# Shaping a minibinder for a bacterial oxidoreductase

How can a small helical protein grip a surface that mixes glycine-rich loops, aromatic rings and charged helices? Loop backbones offer hydrogen bonds, rings offer nonpolar surface, and charges need suitable partners. The target posing this problem is an NAD(P)H-dependent oxidoreductase from a Bacillota bacterium. All structures and binding effects here are computed, so they may be mistaken.

Target sequence: MKKLVVYYSLGGNTRAVAKRIAQSLRADLMEIRTIKTYPDDYDVLLSLGEKEVKSGYMPQIAPLTFDANTYDTVIIGTPVWWYTYAPAVKKFMSTVRWKGKKVYPFATNGGELGHTPSDFRKALRGAEVSPVLSVRFDNGVLTTEESEIKAWVAAIK

Starting binder, 67 residues: FLEEYRAIVAEAERRHEDPEDIYEDALASVRALLETDYADLSEADREELFKAARRELARRFFGVDFQ

The two are predicted to dock like this:
């Protein structure tokens, strides 16, 4: 059964985790890329991200290299943006038929998942959605135990 | 400043349960502290401290990961 790891990453934390998971699973790997770039200024980005999340904004995304509709098992990686998944991930999920799929979400975060698990369950109606793996980073350093990540990956069928 | 920031966050956590309320309270308190107890700093230096506090509060209470 083929597996797809699909992720969005702004600064690289989520990308690093997604690459590890894809390698461990021998899964196809796909990055969600936004058409427009986000600002470099962190404080402008902080305000813009809040606005986008709260309004439910879905940015335009670049053409995807794999068709997620053809996979039975999908691993979705997102950074946490203001208590939920990133707007680019929201856009991606809106383009796929989720009924009958198995979905394993993970979220890179600074210490809180917030509403990310419940928001995934809502967005992925019809799929079998596993609990979200919390992957914590502090100043670019991964603080979630390596054994927790490995156990989570080992449970993916 | 750091000690005072920590006291602000602890007090906001005692006053509120909702992360958004804690965040707003703490951020307003940091602004007030900077404008009263740190008035001798330049406006640019106060704003730099405020932005640093806001980044940490967003990370702590909303899990923000832009890195």
């Amino acid at each position: 059964m083929k597996k797809l790891v699909v992720y969005y990453s702004l600064g690289g934390n989520t990308r690093a985790v997604a690459k590890r998971i894809a390698q461990s699973l021998r899964a196809d790997l796909m990055e969600i890329r936004t058409i427009k770039t986000y600002p470099d200024d962190y404080d402008v980005l902080l305000s813009l991200g809040e606005k986008e999340v709260k309004s439910g904004y879905m940015p335009q995304i670049a053409p995807l290299t794999f068709d997620a509709n053809t996979y039975d098992t999908v691993i979705i990686g997102t950074p946490v943006w203001w208590y939920t998944y990133a707007p680019a991930v929201k856009k991606f999920m809106s383009t796929v038929r989720w009924k009958g799929k198995k979905v394993y979400p993970f979220a890179t975060n600074g210490g809180e998942l917030g509403h990310t698990p419940s928001d995934f369950r809502k967005a992925l109606r019809g799929a079998e959605v596993s609990p979200v793996l919390s992957v914590r980073f502090d100043n670019g350093v991964l603080t979630t135990e390596e054994s927790e990540i490995k156990a989570w990956v080992a449970a993916i069928k | 400043f750091l000690e005072e920031y920590r006291a602000i966050v602890a007090e906001a956590e005692r006053r509120h349960e909702d992360p958004e309320d804690i965040y707003e309270d703490a951020l307003a308190s940091v602004r007030a502290l900077l404008e009263t107890d740190y008035a001798d700093l330049s406006e640019a230096d106060r704003e730099e401290l405020f932005k640093a506090a806001r980044r940490e509060l967003a990370r702590r209470f909303f899990g923000v990961d832009f890195q």

Each candidate is compared with the parent sequence, the best design so far. Its substitutions carry forward only if it becomes the new parent.

## The tail and its neighboring helices

Problem: How does the binder fare with Y23F in helix 2, E56Y in helix 3 and Q67G at the tail's tip?

Solution: The modelled interaction gets stronger, and this candidate becomes the parent sequence. Gly67 keeps a backbone hydrogen bond to target Asn13 and adds others to Gly11 and Gly12, perhaps helped by glycine's flexibility. Phe23 meets target Trp82 as tyrosine did, while position 56 has no lasting contact either way. No single substitution can be credited.

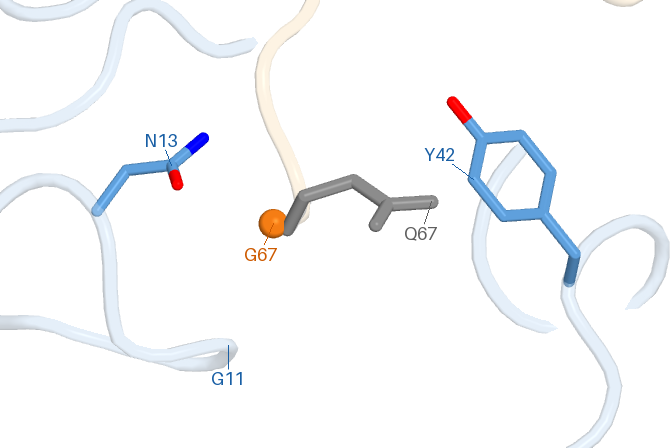
Q67G near target Gly11, Asn13 and Tyr42, with the old side chain gray, the new one orange and target residues blue. Only one of the repeated predictions is pictured each time, with dashes for its possible hydrogen bonds; some don't hold up in repeat predictions, and the text doesn't count them.

Problem: What does F66V do in the tail?

Solution: It is predicted to destabilize the complex severely. Phe66 nestles among target Leu10, Tyr42, Leu45, Leu46 and Trp81, with its backbone bonded to Gly11. The valine version cannot be placed reliably, probably because its side chain is too short to fill this hydrophobic pocket.

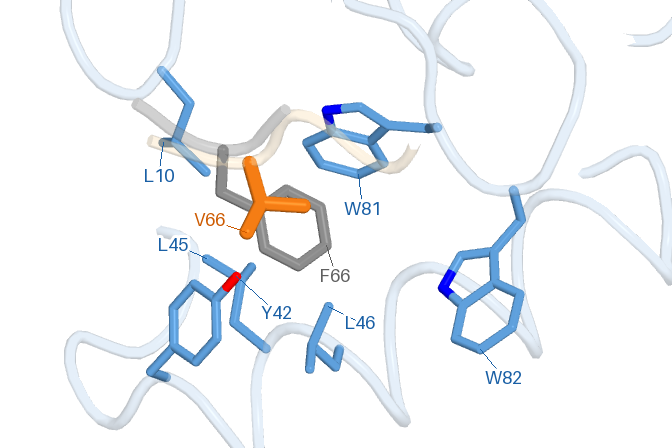
F66V with target Leu10, Tyr42, Leu45, Leu46, Trp81 and Trp82.

Problem: What follows from E20Q in helix 2 with R54K and F62L in helix 3?

Solution: Binding is predicted to weaken. Gln20 gives up a salt bridge to target Lys54, though it also avoids a like charge at Glu50. The binder's new Lys54 still touches target Leu46 but lacks arginine's hydrogen bond to Ser47. Leu62 preserves the contacts with target Trp82 and Tyr83. The lost polar links may explain the decline.

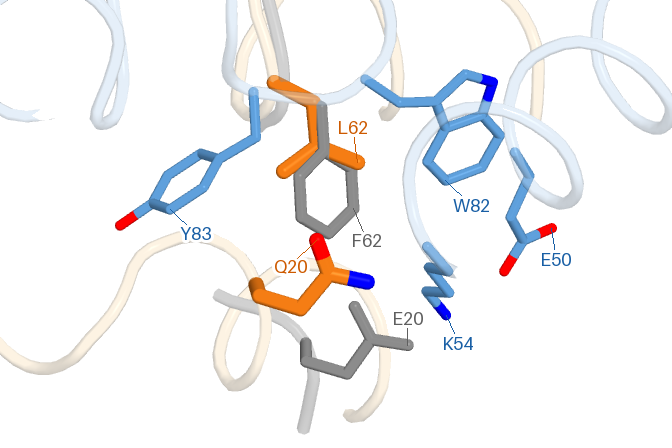
F62L and E20Q with target Glu50, Lys54, Trp82 and Tyr83.

Problem: How do R59Y and F62Y in helix 3 combine with F66V?

Solution: The combination is predicted to be highly damaging, and its placement is uncertain. In the parent sequence, Arg59 rests against target Gly110 and Phe62 against Trp82 and Tyr83. Since F66V alone has a similar effect, little can be learned about the tyrosines.

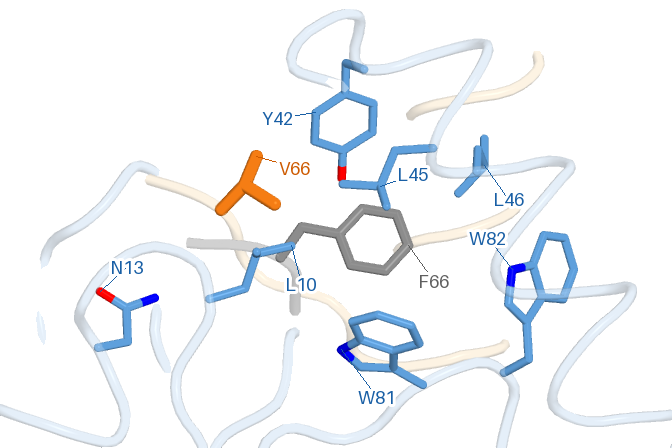
F66V, overlaid on the parent's pose, near target Leu10, Tyr42, Leu46 and Trp81.

## Charges on helix 3 and the surrounding contacts

Problem: What happens when R55K exchanges one positive side chain for another?

Solution: The substitution is predicted to stabilize the complex, giving a new parent sequence. Lys55 stays against target Tyr42 but drops the salt bridge to Asp43, which binder Arg54 takes up. Binder Arg59 trades its contact with target Gly110 for a hydrogen bond to Asn139. The benefit may come from these rearranged neighbors.

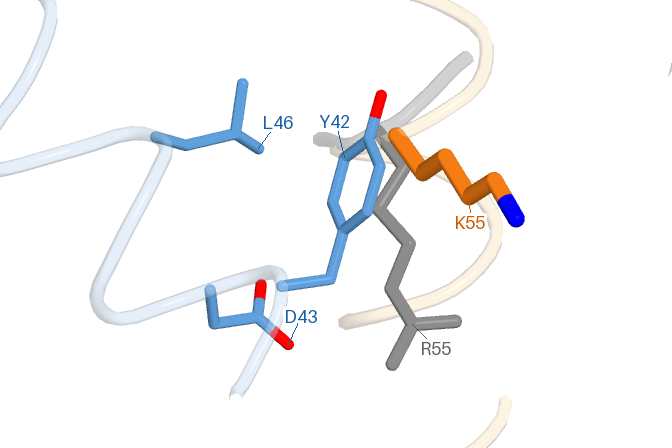
R55K with target Tyr42, Asp43 and Leu46.

Problem: What does reversing a charge with R54E do?

Solution: The modelled interaction gets much weaker. Arg54 forms the salt bridge to target Asp43 and hydrogen-bonds to its backbone and to Ser47. Glu54 keeps only the Leu46 contact and sets a negative charge beside Asp43, so repulsion probably compounds the lost bonds.

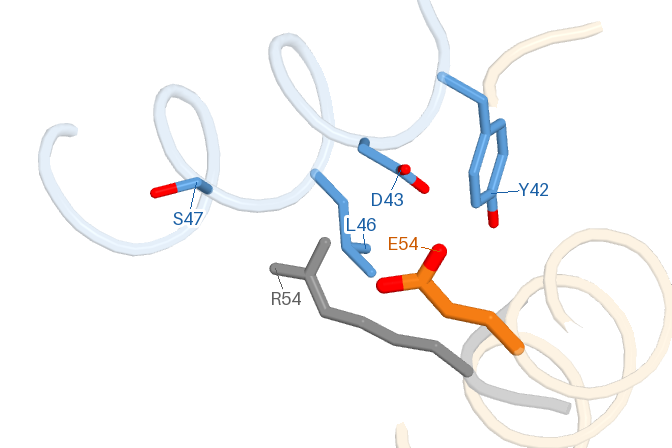
R54E with target Tyr42, Asp43, Leu46 and Ser47.

Problem: How does F66V fare now that the parent sequence carries Lys55?

Solution: It is predicted to weaken binding greatly. Without the Phe66 ring between target Leu10, Tyr42, Leu45, Leu46 and Trp81, no dependable arrangement emerges. The change in helix 3 apparently cannot compensate.

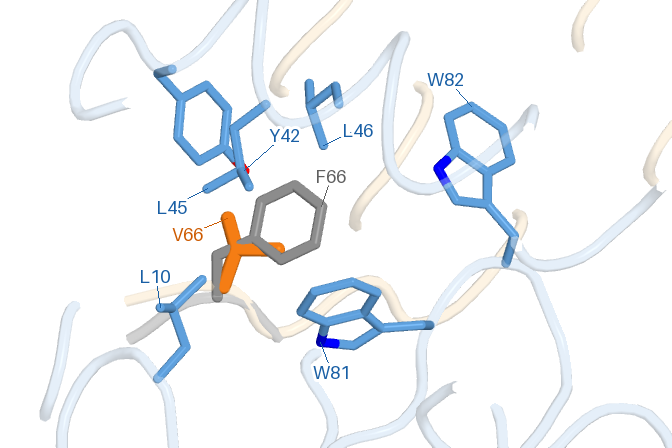
F66V beside target Leu10, Tyr42, Leu45, Leu46 and Trp81.

Problem: What results from R54Q with G63Y, at the base of the tail?

Solution: This pair is predicted to destabilize the complex considerably. Neutral Gln54 retains none of arginine's steady contacts. Tyr63 replaces glycine's backbone bond to target Gly110 with bonds to Asn13, Val80 and Trp81, while binder Asp65 loses its bond to Asn13. The ring may be intruding on the aspartate's site, though either substitution could be responsible.

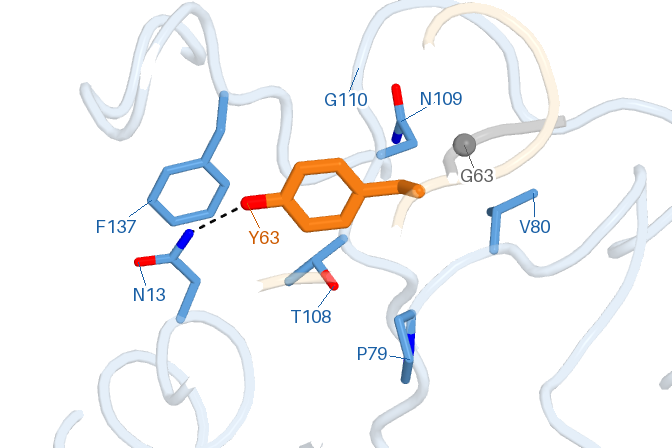
G63Y, with the old binder overlaid on the new pose, near target Asn13, Val80, Thr108 and Gly110.

## The helices along the aromatic patch

Problem: What is the effect of P19V and E20D in helix 2?

Solution: They are predicted to be advantageous, and both enter the parent sequence. Val19 leans on target Tyr83 as proline did. The shorter Asp20 only grazes target Lys54, losing the salt bridge but also the close approach to Glu50. Reduced repulsion may help, although the contacts offer no clear explanation.

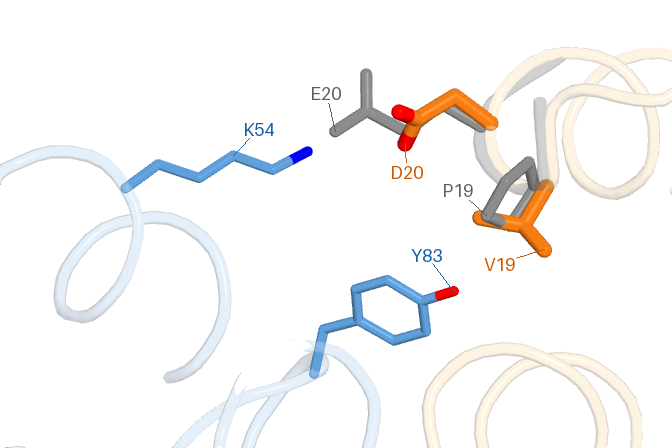
E20D and P19V with target Lys54 and Tyr83.

Problem: How does helix 3 respond to K51N, K55V and A58I?

Solution: Predicted binding weakens sharply. Asn51 loses lysine's contact with target Asp43. Val55 still meets target Tyr42, and Ile58 still meets Leu46 and Trp82, but binder Phe23 leaves Trp82 and Arg54 loses its hold on Leu46 and the Asp43 backbone. Branched side chains may crowd this face, and removing positive charge near Asp43 may add to the cost.

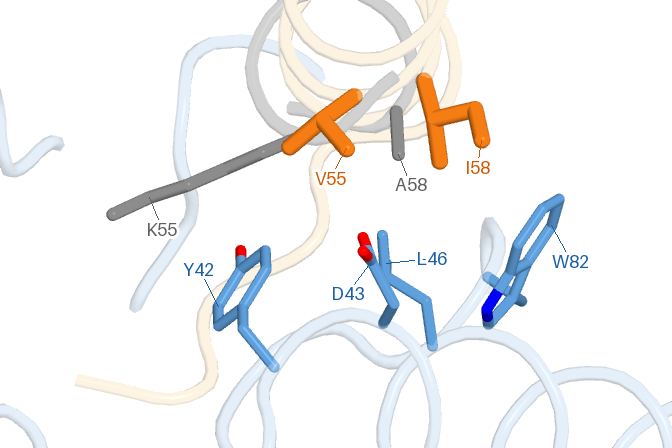
A58I and K55V with target Tyr42, Asp43, Leu46 and Trp82.

Problem: What about F61L in helix 3 with D65E and F66H in the tail?

Solution: A large destabilization is predicted. Position 61 only skims the target with either residue. The longer Glu65 keeps hydrogen bonds to target Asn13 and Val80 but loses the one to Thr108, along with the Pro79 contact. His66 no longer reaches target Leu10 or Tyr42, or bonds to Gly11. A smaller, more polar ring probably suits that pocket poorly.

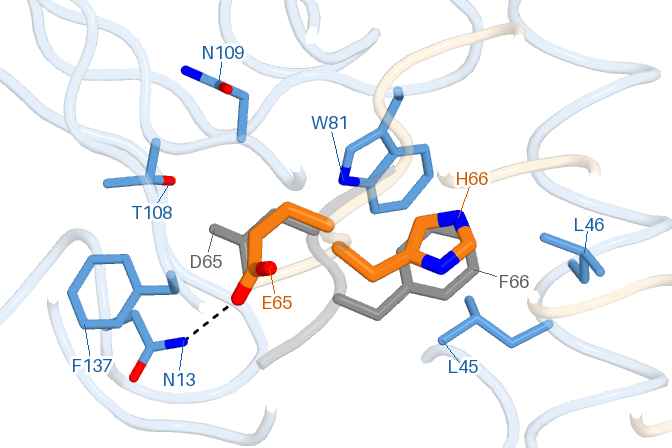
D65E and F66H with target Asn13, Leu45, Leu46, Trp81 and Thr108.

Problem: What does restoring arginine through K55R do?

Solution: The modelled interaction becomes far weaker. Arg55 keeps the contact with target Tyr42, adds Leu46 and regains the Asp43 salt bridge, which binder Arg54 loses. The arginines may compete for one carboxylate, but that exchange hardly explains so large an effect.

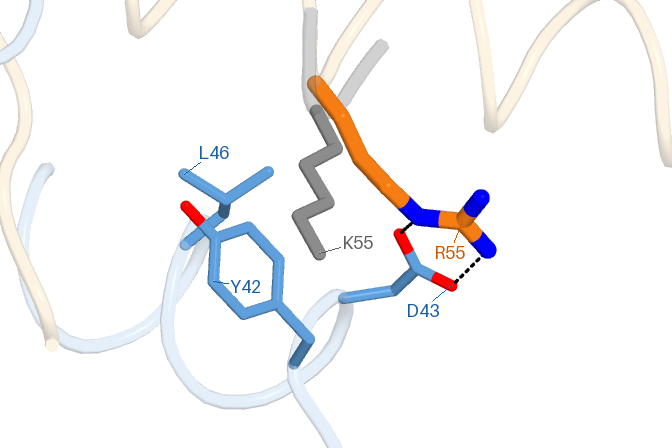
K55R with target Tyr42, Asp43 and Leu46.

Problem: How does V19P fare on its own?

Solution: It is predicted to weaken binding. Both residues touch target Tyr83, and binder Phe61 even gains a backbone hydrogen bond to that tyrosine. The contacts do not account for the result, but this isolated comparison favors valine.

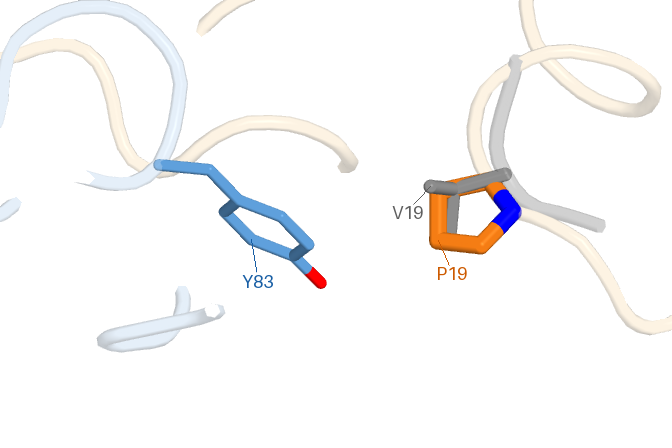
V19P beside target Tyr83.

Problem: What happens with D20F and F23Y in helix 2 plus A58Q in helix 3?

Solution: The set is predicted to be very damaging. Phe20 spreads across target Glu50, Val53, Lys54 and Trp82, and Tyr23 stays on Trp82, while Gln58 swaps Trp82 for Tyr42. The binder shifts, gaining hydrogen bonds to target Tyr83 but losing the links from Lys51 and Arg54 to Asp43. Added bulk plausibly pushes helix 3 out of position.

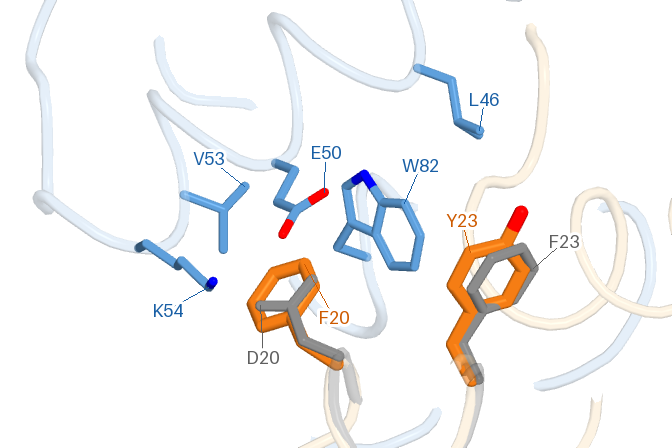
D20F and F23Y, with the old binder overlaid on the new pose, near target Glu50, Val53, Lys54 and Trp82.

## Where helix 3 meets the tail

Problem: What comes of K51I in helix 3 with G63T and D65N in the tail?

Solution: The complex is predicted to be greatly destabilized, with no trustworthy placement. In the parent sequence, Lys51 touches target Asp43, Gly63 bonds to Gly110, and Asp65 bonds to Asn13, Val80 and Thr108. The tail may need glycine's flexibility or aspartate's charge, but the effects cannot be separated.

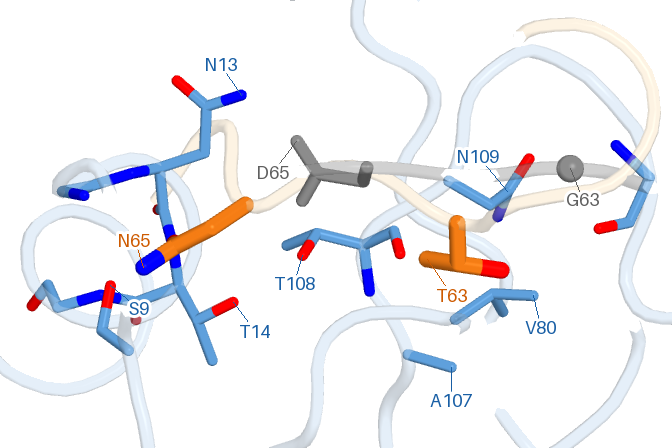
D65N and G63T, overlaid on the parent's pose, near target Asn13, Val80, Thr108 and Asn109.

Problem: How do D20E, K55R and F62A act together?

Solution: They are predicted to strengthen binding, and this candidate becomes the parent sequence. Glu20 now lies against target Tyr83 and hydrogen-bonds to His115, while Val19 also reaches Glu112. Ala62 keeps phenylalanine's contacts with target Trp82 and Tyr83, including the backbone bond; its small size may let helix 2 settle differently. Arg55 again takes Asp43 from Arg54, so the earlier cost of K55R seems to depend on context or to be outweighed here.

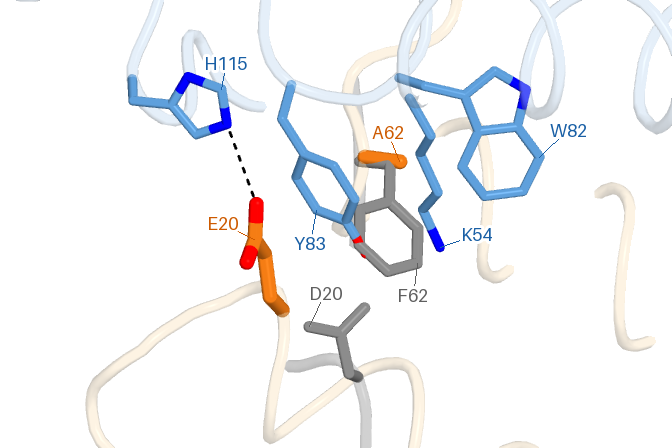
F62A and D20E with target Lys54, Trp82, Tyr83 and His115.

Problem: What is the result of V19P, F23Y and A62L?

Solution: The modelled interaction weakens markedly. Yet all three positions keep their target partners: Tyr83 and Glu112 for Pro19, Trp82 for Tyr23, and Trp82 and Tyr83 for Leu62. The contacts leave the loss unexplained, although proline's earlier result suggests it contributes.

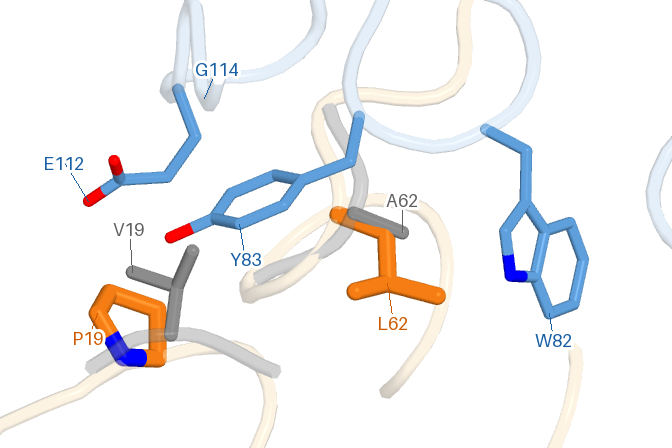
A62L and V19P with target Trp82, Tyr83, Glu112 and Gly114.

Problem: How does R59D combine with F66T?

Solution: The pair is predicted to weaken binding substantially. Asp59 hydrogen-bonds to target Tyr42, which arginine only brushed. Thr66 retains Leu10, Tyr42, Leu45 and the Gly11 bond but no longer reaches Leu46 or Trp81, and binder Gly67 loses its own Gly11 bond. An underfilled pocket is the likely cause.

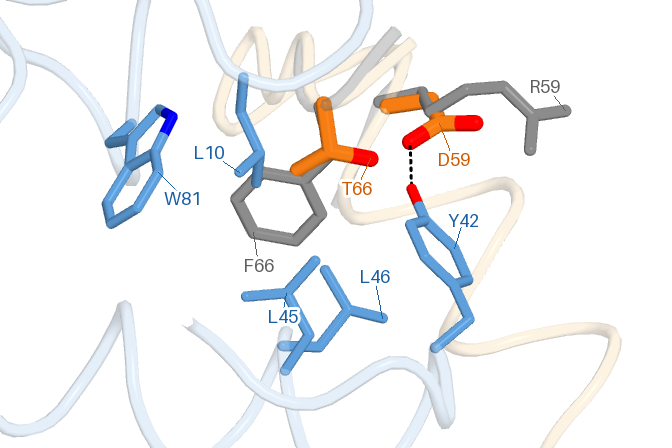
F66T and R59D with target Leu10, Tyr42, Leu45, Leu46 and Trp81.

## What this target wants from a binder

The best design is the candidate made with D20E, K55R and F62A. It differs from the start by P19V, Y23F, E56Y, F62A and Q67G, and is predicted to bind far more strongly, with a confidently modelled interface.

Its sequence: FLEEYRAIVAEAERRHEDVEDIFEDALASVRALLETDYADLSEADREELFKAARRYLARRFAGVDFG

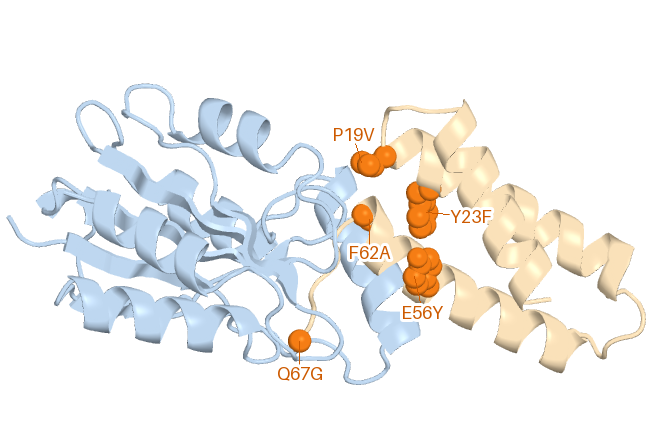
The whole final complex, with the target pale blue, the binder pale orange and side chains that differ from the start as orange spheres.

The predictions most clearly favor a large hydrophobic ring at binder position 66 and arginine at 54. Phe66 fills the pocket around target Leu10, Leu46 and Trp81, while Arg54 lies against Leu46 and bonds to Ser47. The rest of the favored tail has Gly63 and Gly67 making backbone bonds, Val64 touching target Leu46 and Trp82, and Asp65 bonding to Asn13 and Thr108.

Along target Trp82 and Tyr83, the predictions favor Val19, Phe23 and small residues at 58 and 62, with Glu20 reaching His115. Of these, only valine is tested alone. Positive side chains at 51 and 55 suit target Asp43, with the choice of lysine or arginine at 55 depending on context.

The changes to avoid are a small or polar residue at 66, a negative charge at 54 and proline at 19. Evidence from combined substitutions also argues against extra bulk at 58 or 63, and against replacing Asp65.